Side-chain changes in a minibinder against a PQQ-like domain-containing protein

The target is a PQQ-like domain-containing protein from Flavobacterium.

Target sequence: MKKIIIFILVISFSCKNRKEKLEYLICKDSVQYWNYEWPRERANYHGFTFSFDKNGKVTKYSFSKVKNKRWIFSDIPDTSIYRWEITNDSILIVMGTKKKIIRYTEDTIYAIDIESNENVYYTRVKGNLHIEKFPKIKIIKDDSLTGKKVDIKPLNI

Starting binder sequence: QNTVGNFRVTIDWNDIDDPNAGFKTASERQLAKELLKTLNEETAGEELSDDVINLKTLLITGIYRVTDPKQALEDLREIR

All structures and binding effects here are model predictions, and experiments might show something different.

What happens with Gly5Trp, in the loop after the binder's first strand? The mutant scores far below the starting sequence, which remains the parent sequence. Gly5 forms a backbone hydrogen bond with target Lys149, whereas the tryptophan mutant cannot be placed reliably on the target. The turn may need glycine's small size or flexibility.

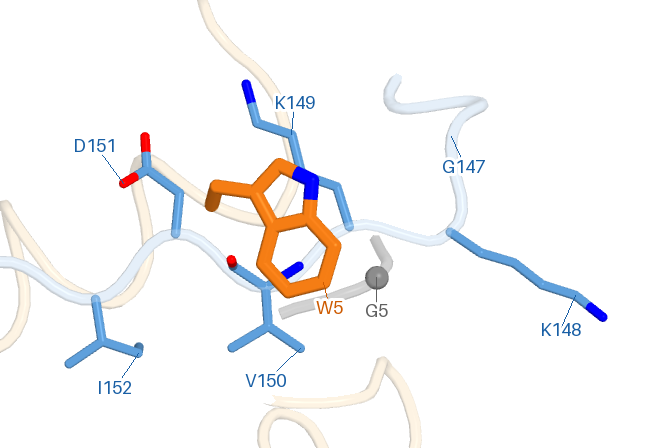
Gly5Trp overlaid on the parent's pose, with the old residue in gray, the new in orange and target residues, including Lys149 and Val150, in blue. Throughout, dashed lines are the polar contacts of just the one model drawn; the discussion ignores those that don't recur across predictions.

How does Asn54Tyr, in the binder's second helix, fare? It is predicted to strengthen binding and joins the parent sequence. Asparagine hydrogen-bonds to target Ser64 and touches Lys67 and Leu155. Tyrosine gives up that bond but rests against the same residues and reaches target Trp71, suggesting that a ring covers this partly nonpolar patch better.

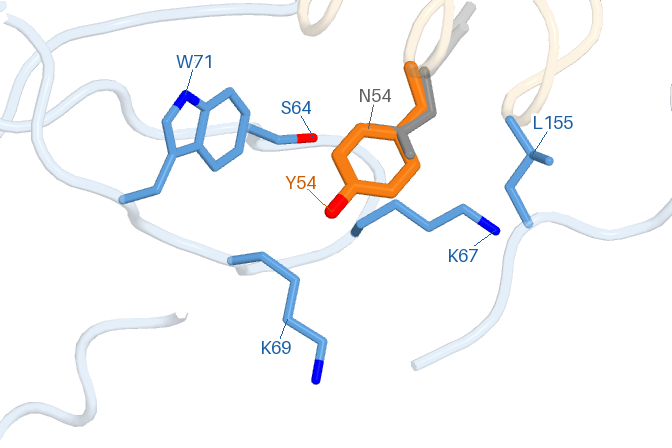
Asn54Tyr beside target Ser64, Lys67, Trp71 and Leu155.

What does Leu73Glu do in the binder's third helix? It scores above the parent sequence and is carried forward. Glutamate keeps leucine's contact with target Phe48 and adds a salt bridge to Lys60. Its methylene groups probably suit the ring while its tip pairs with the positive charge.

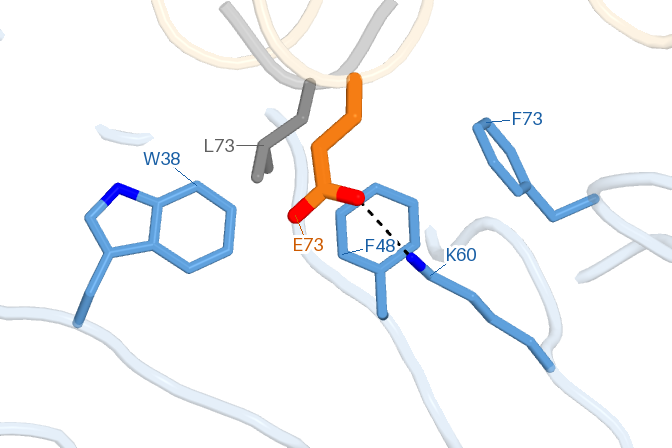
Leu73Glu near target Phe48 and Lys60.

Does Gln1Leu, at the binder's amino terminus, matter? Predicted binding is about the same, and the parent sequence stays. Both side chains only graze target Asp151 and Lys153, so leucine seems to have little to bury itself against.

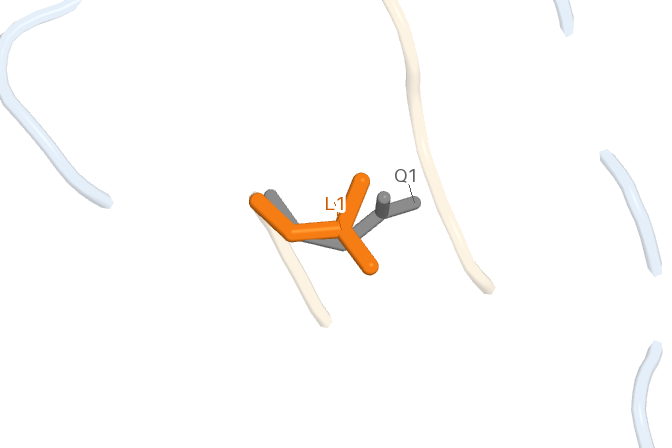
Gln1Leu, with no target residue near enough to draw.

What comes of Ile16Asp, in the loop after the binder's second strand? The mutant scores about level with the parent sequence and is not kept. A glancing contact with target Lys133 becomes a salt bridge, but competition from water may leave that pairing little net value.

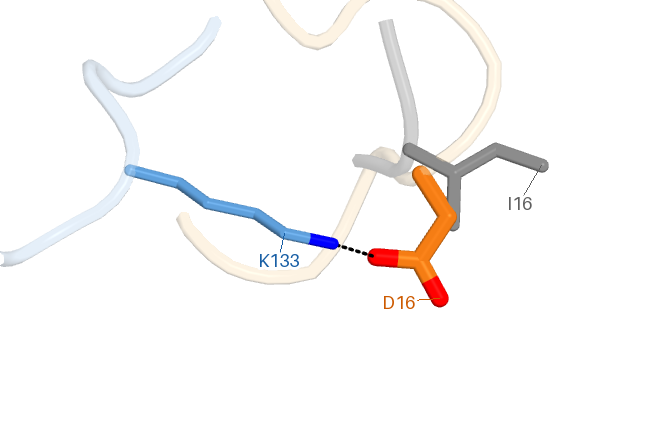
Ile16Asp next to target Lys133.

How does the binder's second helix take Thr57Tyr? The mutation is predicted to weaken binding greatly and is dropped. Threonine lies against target Trp71, and tyrosine additionally reaches His46 and Ser62. However, binder Ile53 loses target Val66, and binder Pro69 loses target Ser74 and Ile76, so the ring may push its surroundings apart.

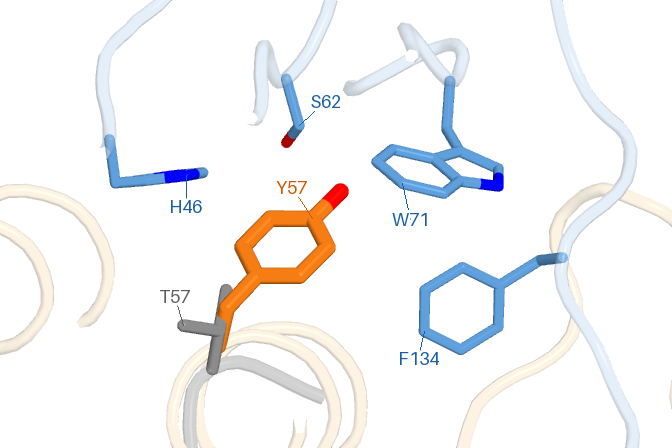
Thr57Tyr among target His46, Ser62 and Trp71.

What about reversing a charge in the binder's first helix with Glu42Lys? Predicted binding hardly changes, and glutamate stays. Either residue touches target Val150, and lysine adds a hydrogen bond to the backbone of Gly147. The sign of the charge appears unimportant here.

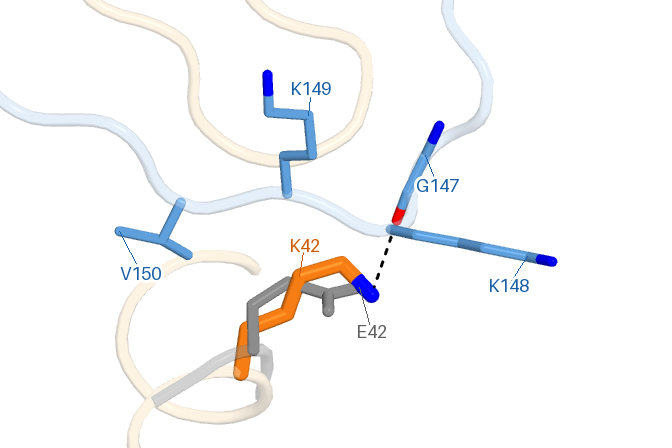
Glu42Lys alongside target Gly147 and Val150.

Where does Gly62His, in the binder's second helix, rank? It scores below the parent sequence and is set aside. Glycine scarcely meets target Phe134, while histidine presses against Phe134 and Ile137 and hydrogen-bonds to the Pro135 backbone. Binder Leu58 loses target Phe134 and binder Pro19 loses target Lys133, hinting that the added bulk displaces existing packing.

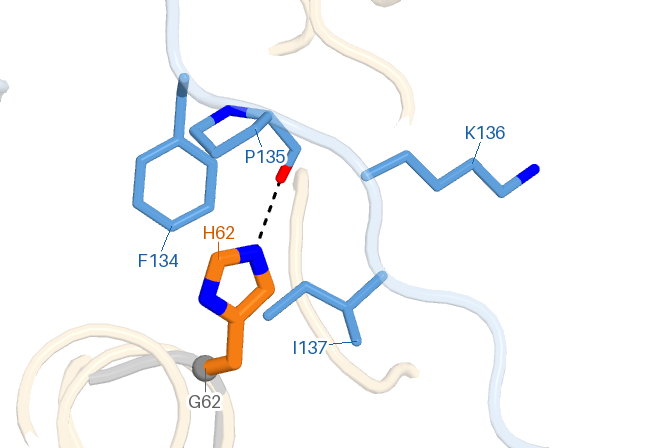
Gly62His with target Phe134, Pro135 and Ile137.

What does Thr57Arg bring to the binder's second helix? This mutant scores far below the parent sequence, which stands. Arginine exchanges threonine's contact with target Trp71 for hydrogen bonds to Ser62 and the Gly47 backbone. As with tyrosine, binder Ile53 loses target Val66, consistent with too little room for a large side chain.

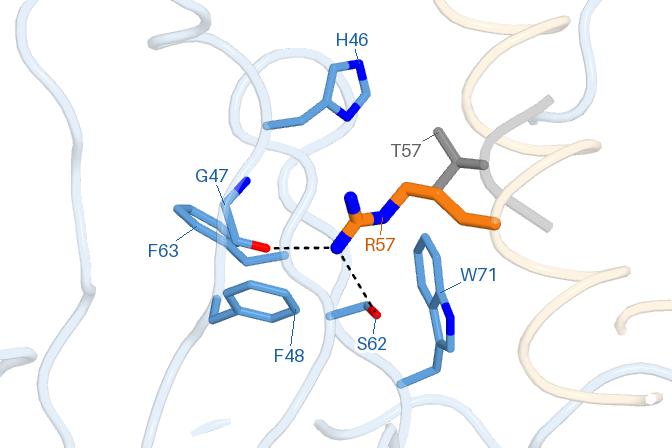
Thr57Arg near target Gly47, Ser62 and Trp71.

How does Thr10Glu, in the binder's second strand, compare? It roughly ties with the parent sequence and is not adopted. The backbone hydrogen bond with target Lys138 persists, and glutamate adds contact along Lys138 and Ile140. Backbone pairing may count for more than the side chain here.

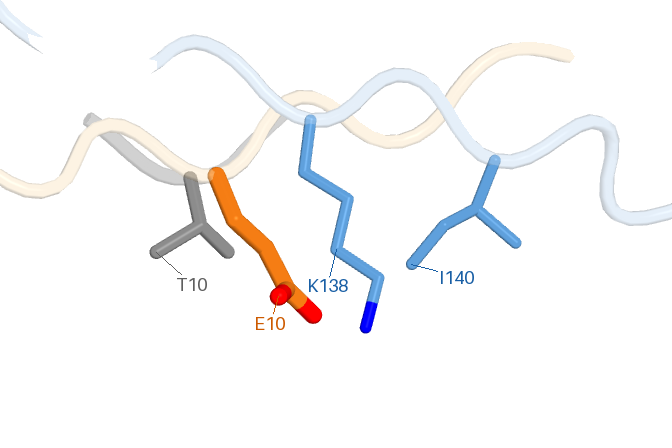
Thr10Glu beside target Lys138 and Ile140.

What follows from Thr61Leu in the binder's second helix? The mutation is predicted to strengthen binding and enters the parent sequence. Threonine touches target Trp71 and Phe134, and leucine extends this to Ser62 and Phe73, plausibly filling an aromatic hollow with a better-matched nonpolar group. Nearby, binder Arg65 gains contact with target Phe73 and a salt bridge to Asp75, which may also contribute.

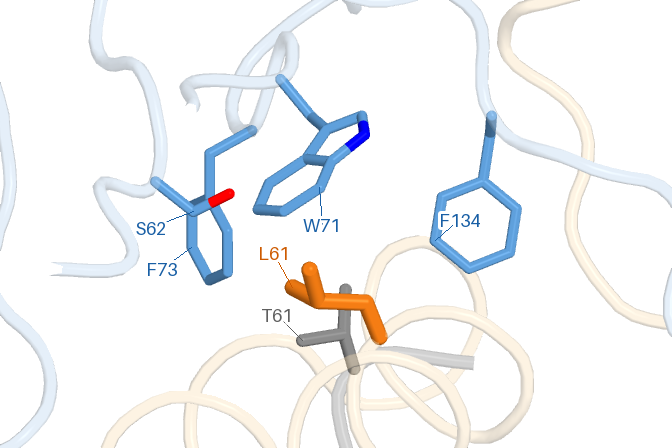
Thr61Leu among target Ser62, Trp71, Phe73 and Phe134.

Does Ile16Ser, in the loop after the binder's second strand, make a difference? The mutant scores much like the parent sequence, so isoleucine remains. Serine loses the contact with target Lys133 and only brushes Phe134. Together with the aspartate result, this suggests that the side chain contributes little.

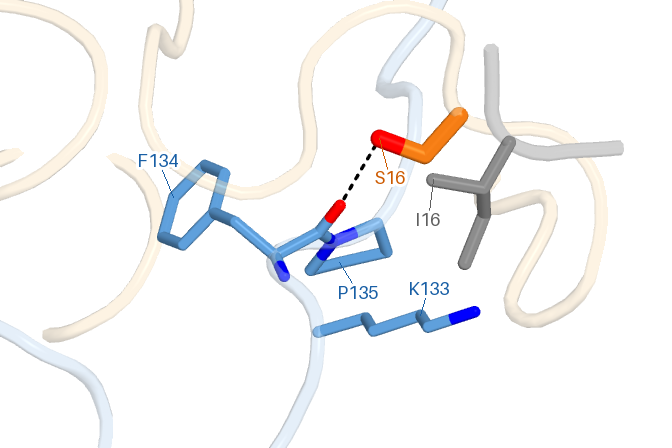
Ile16Ser near target Lys133 and Phe134.

What is the effect of Thr57Val in the binder's second helix? It is predicted to weaken binding and is left out. In the current parent, threonine only skims target His46 and Trp71, while valine settles against His46. The contacts alone do not explain the decline. Since valine is similar in size but lacks the hydroxyl, the position may favor polarity as well as compactness.

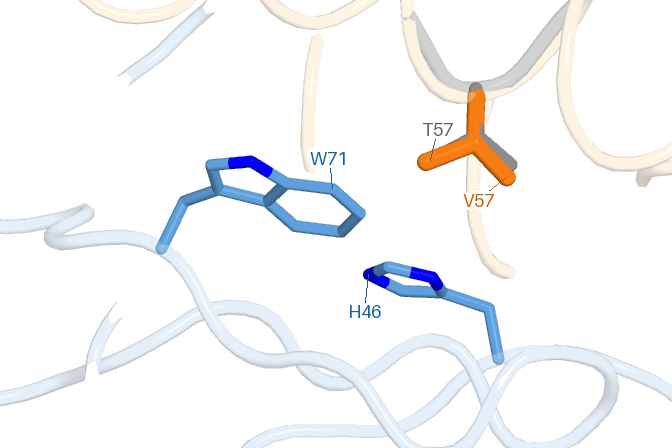
Thr57Val next to target His46 and Trp71.

How does Val66Lys, further along that binder helix, perform? Predicted binding is essentially unchanged, and valine stays. Valine has no lasting contact with the target, whereas lysine forms a salt bridge with target Asp75. Binder Arg65 already pairs with that aspartate, perhaps making another positive charge redundant.

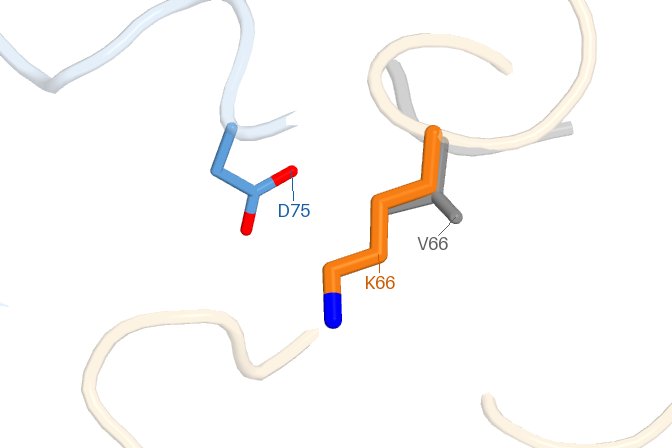
Val66Lys with target Asp75.

What happens when the binder's second strand receives Arg8Thr? The mutant scores on a par with the parent sequence and is not retained. Threonine loses arginine's salt bridge to target Asp142 and its contact with Leu145, and contacts near the binder's amino terminus rearrange. The backbone hydrogen bond with target Ile140 survives and may be this position's main contribution.

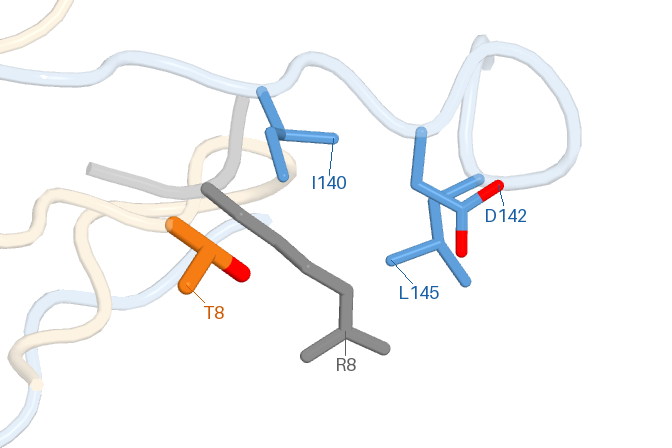
Arg8Thr alongside target Ile140, Asp142 and Leu145.

Where does Leu61Phe leave the binder? It scores below the parent sequence, so leucine stays in the second helix. Phenylalanine retains target Trp71, Phe73 and Phe134 but trades Ser62 for Ile72, while binder Arg65 loses its hydrogen bond to the backbone of target Phe73. With leucine ahead of both threonine and phenylalanine, a medium-sized nonpolar group appears to fit best.

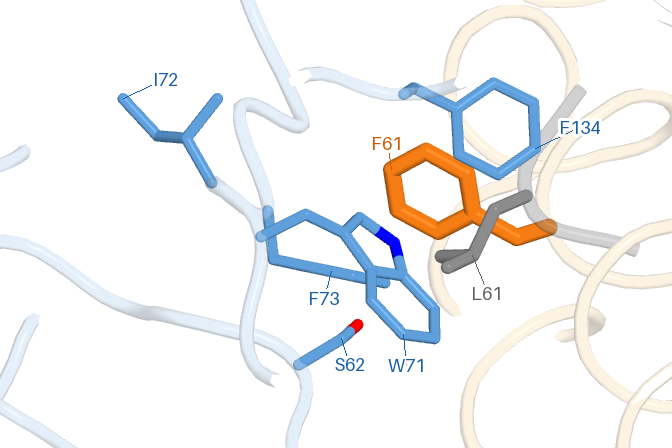
Leu61Phe among target Trp71, Ile72, Phe73 and Phe134.

What does Asp51Leu do near the start of the binder's second helix? The mutation is predicted to weaken binding and is not kept. Aspartate forms a salt bridge with target Lys67, touches Pro154 and Leu155, and hydrogen-bonds to the Leu155 backbone. Leucine offers only nonpolar contact with target Ile152 and Pro154, which probably cannot replace those polar links.

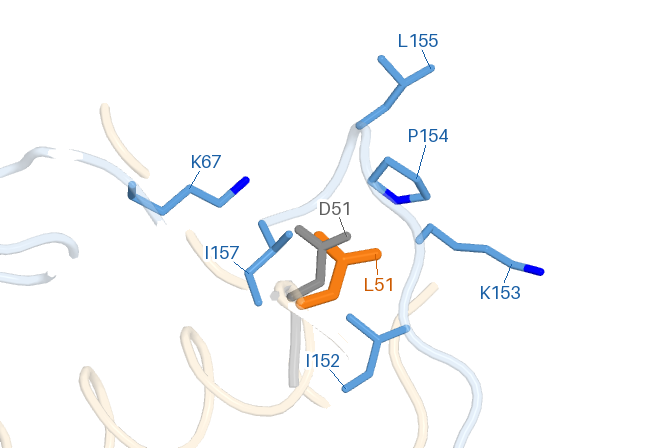
Asp51Leu near target Lys67, Ile152, Pro154 and Leu155.

The best design overall carries Asn54Tyr, Thr61Leu and Leu73Glu. It scores far above the starting sequence, and its interface is predicted with confidence.

Final binder sequence: QNTVGNFRVTIDWNDIDDPNAGFKTASERQLAKELLKTLNEETAGEELSDDVIYLKTLLILGIYRVTDPKQAEEDLREIR

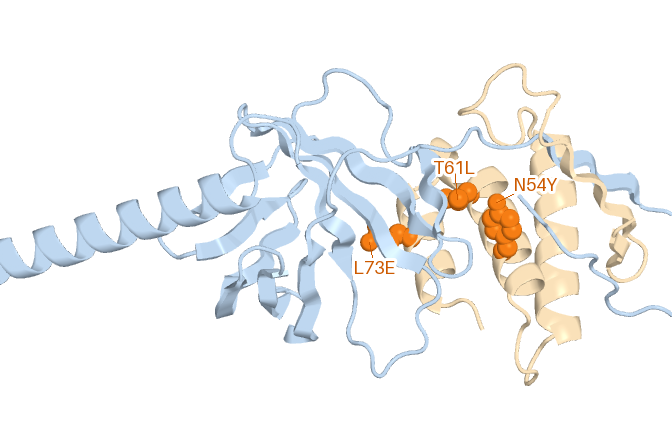
The whole final complex, with the target in pale blue, the binder in pale orange and binder Tyr54, Leu61 and Glu73 as orange spheres.

The predictions favor a binder that pairs its backbone with the target's Lys136 to Asp142 stretch and covers target Ile139 with nonpolar residues, here Phe7, Phe23, Leu31 and Leu35, although those were not varied. On the binder's helices, they favor an aromatic Tyr54 beside target Trp71 and Leu155, and a medium-sized aliphatic Leu61 among target Trp71, Phe73 and Phe134. Acidic side chains suit binder positions 51 and 73, where they meet target Lys67 and Lys60, respectively.

The predictions argue against bulky replacements for binder Gly5 and Gly62, large or purely nonpolar replacements for Thr57, phenylalanine in place of Leu61, and a nonpolar substitute for Asp51. Binder positions 1, 8, 10, 16, 42 and 66 tolerate the mutations tried without a clear gain, even where a new salt bridge forms. Added contacts seem to help only when the side chain suits the available space and chemistry.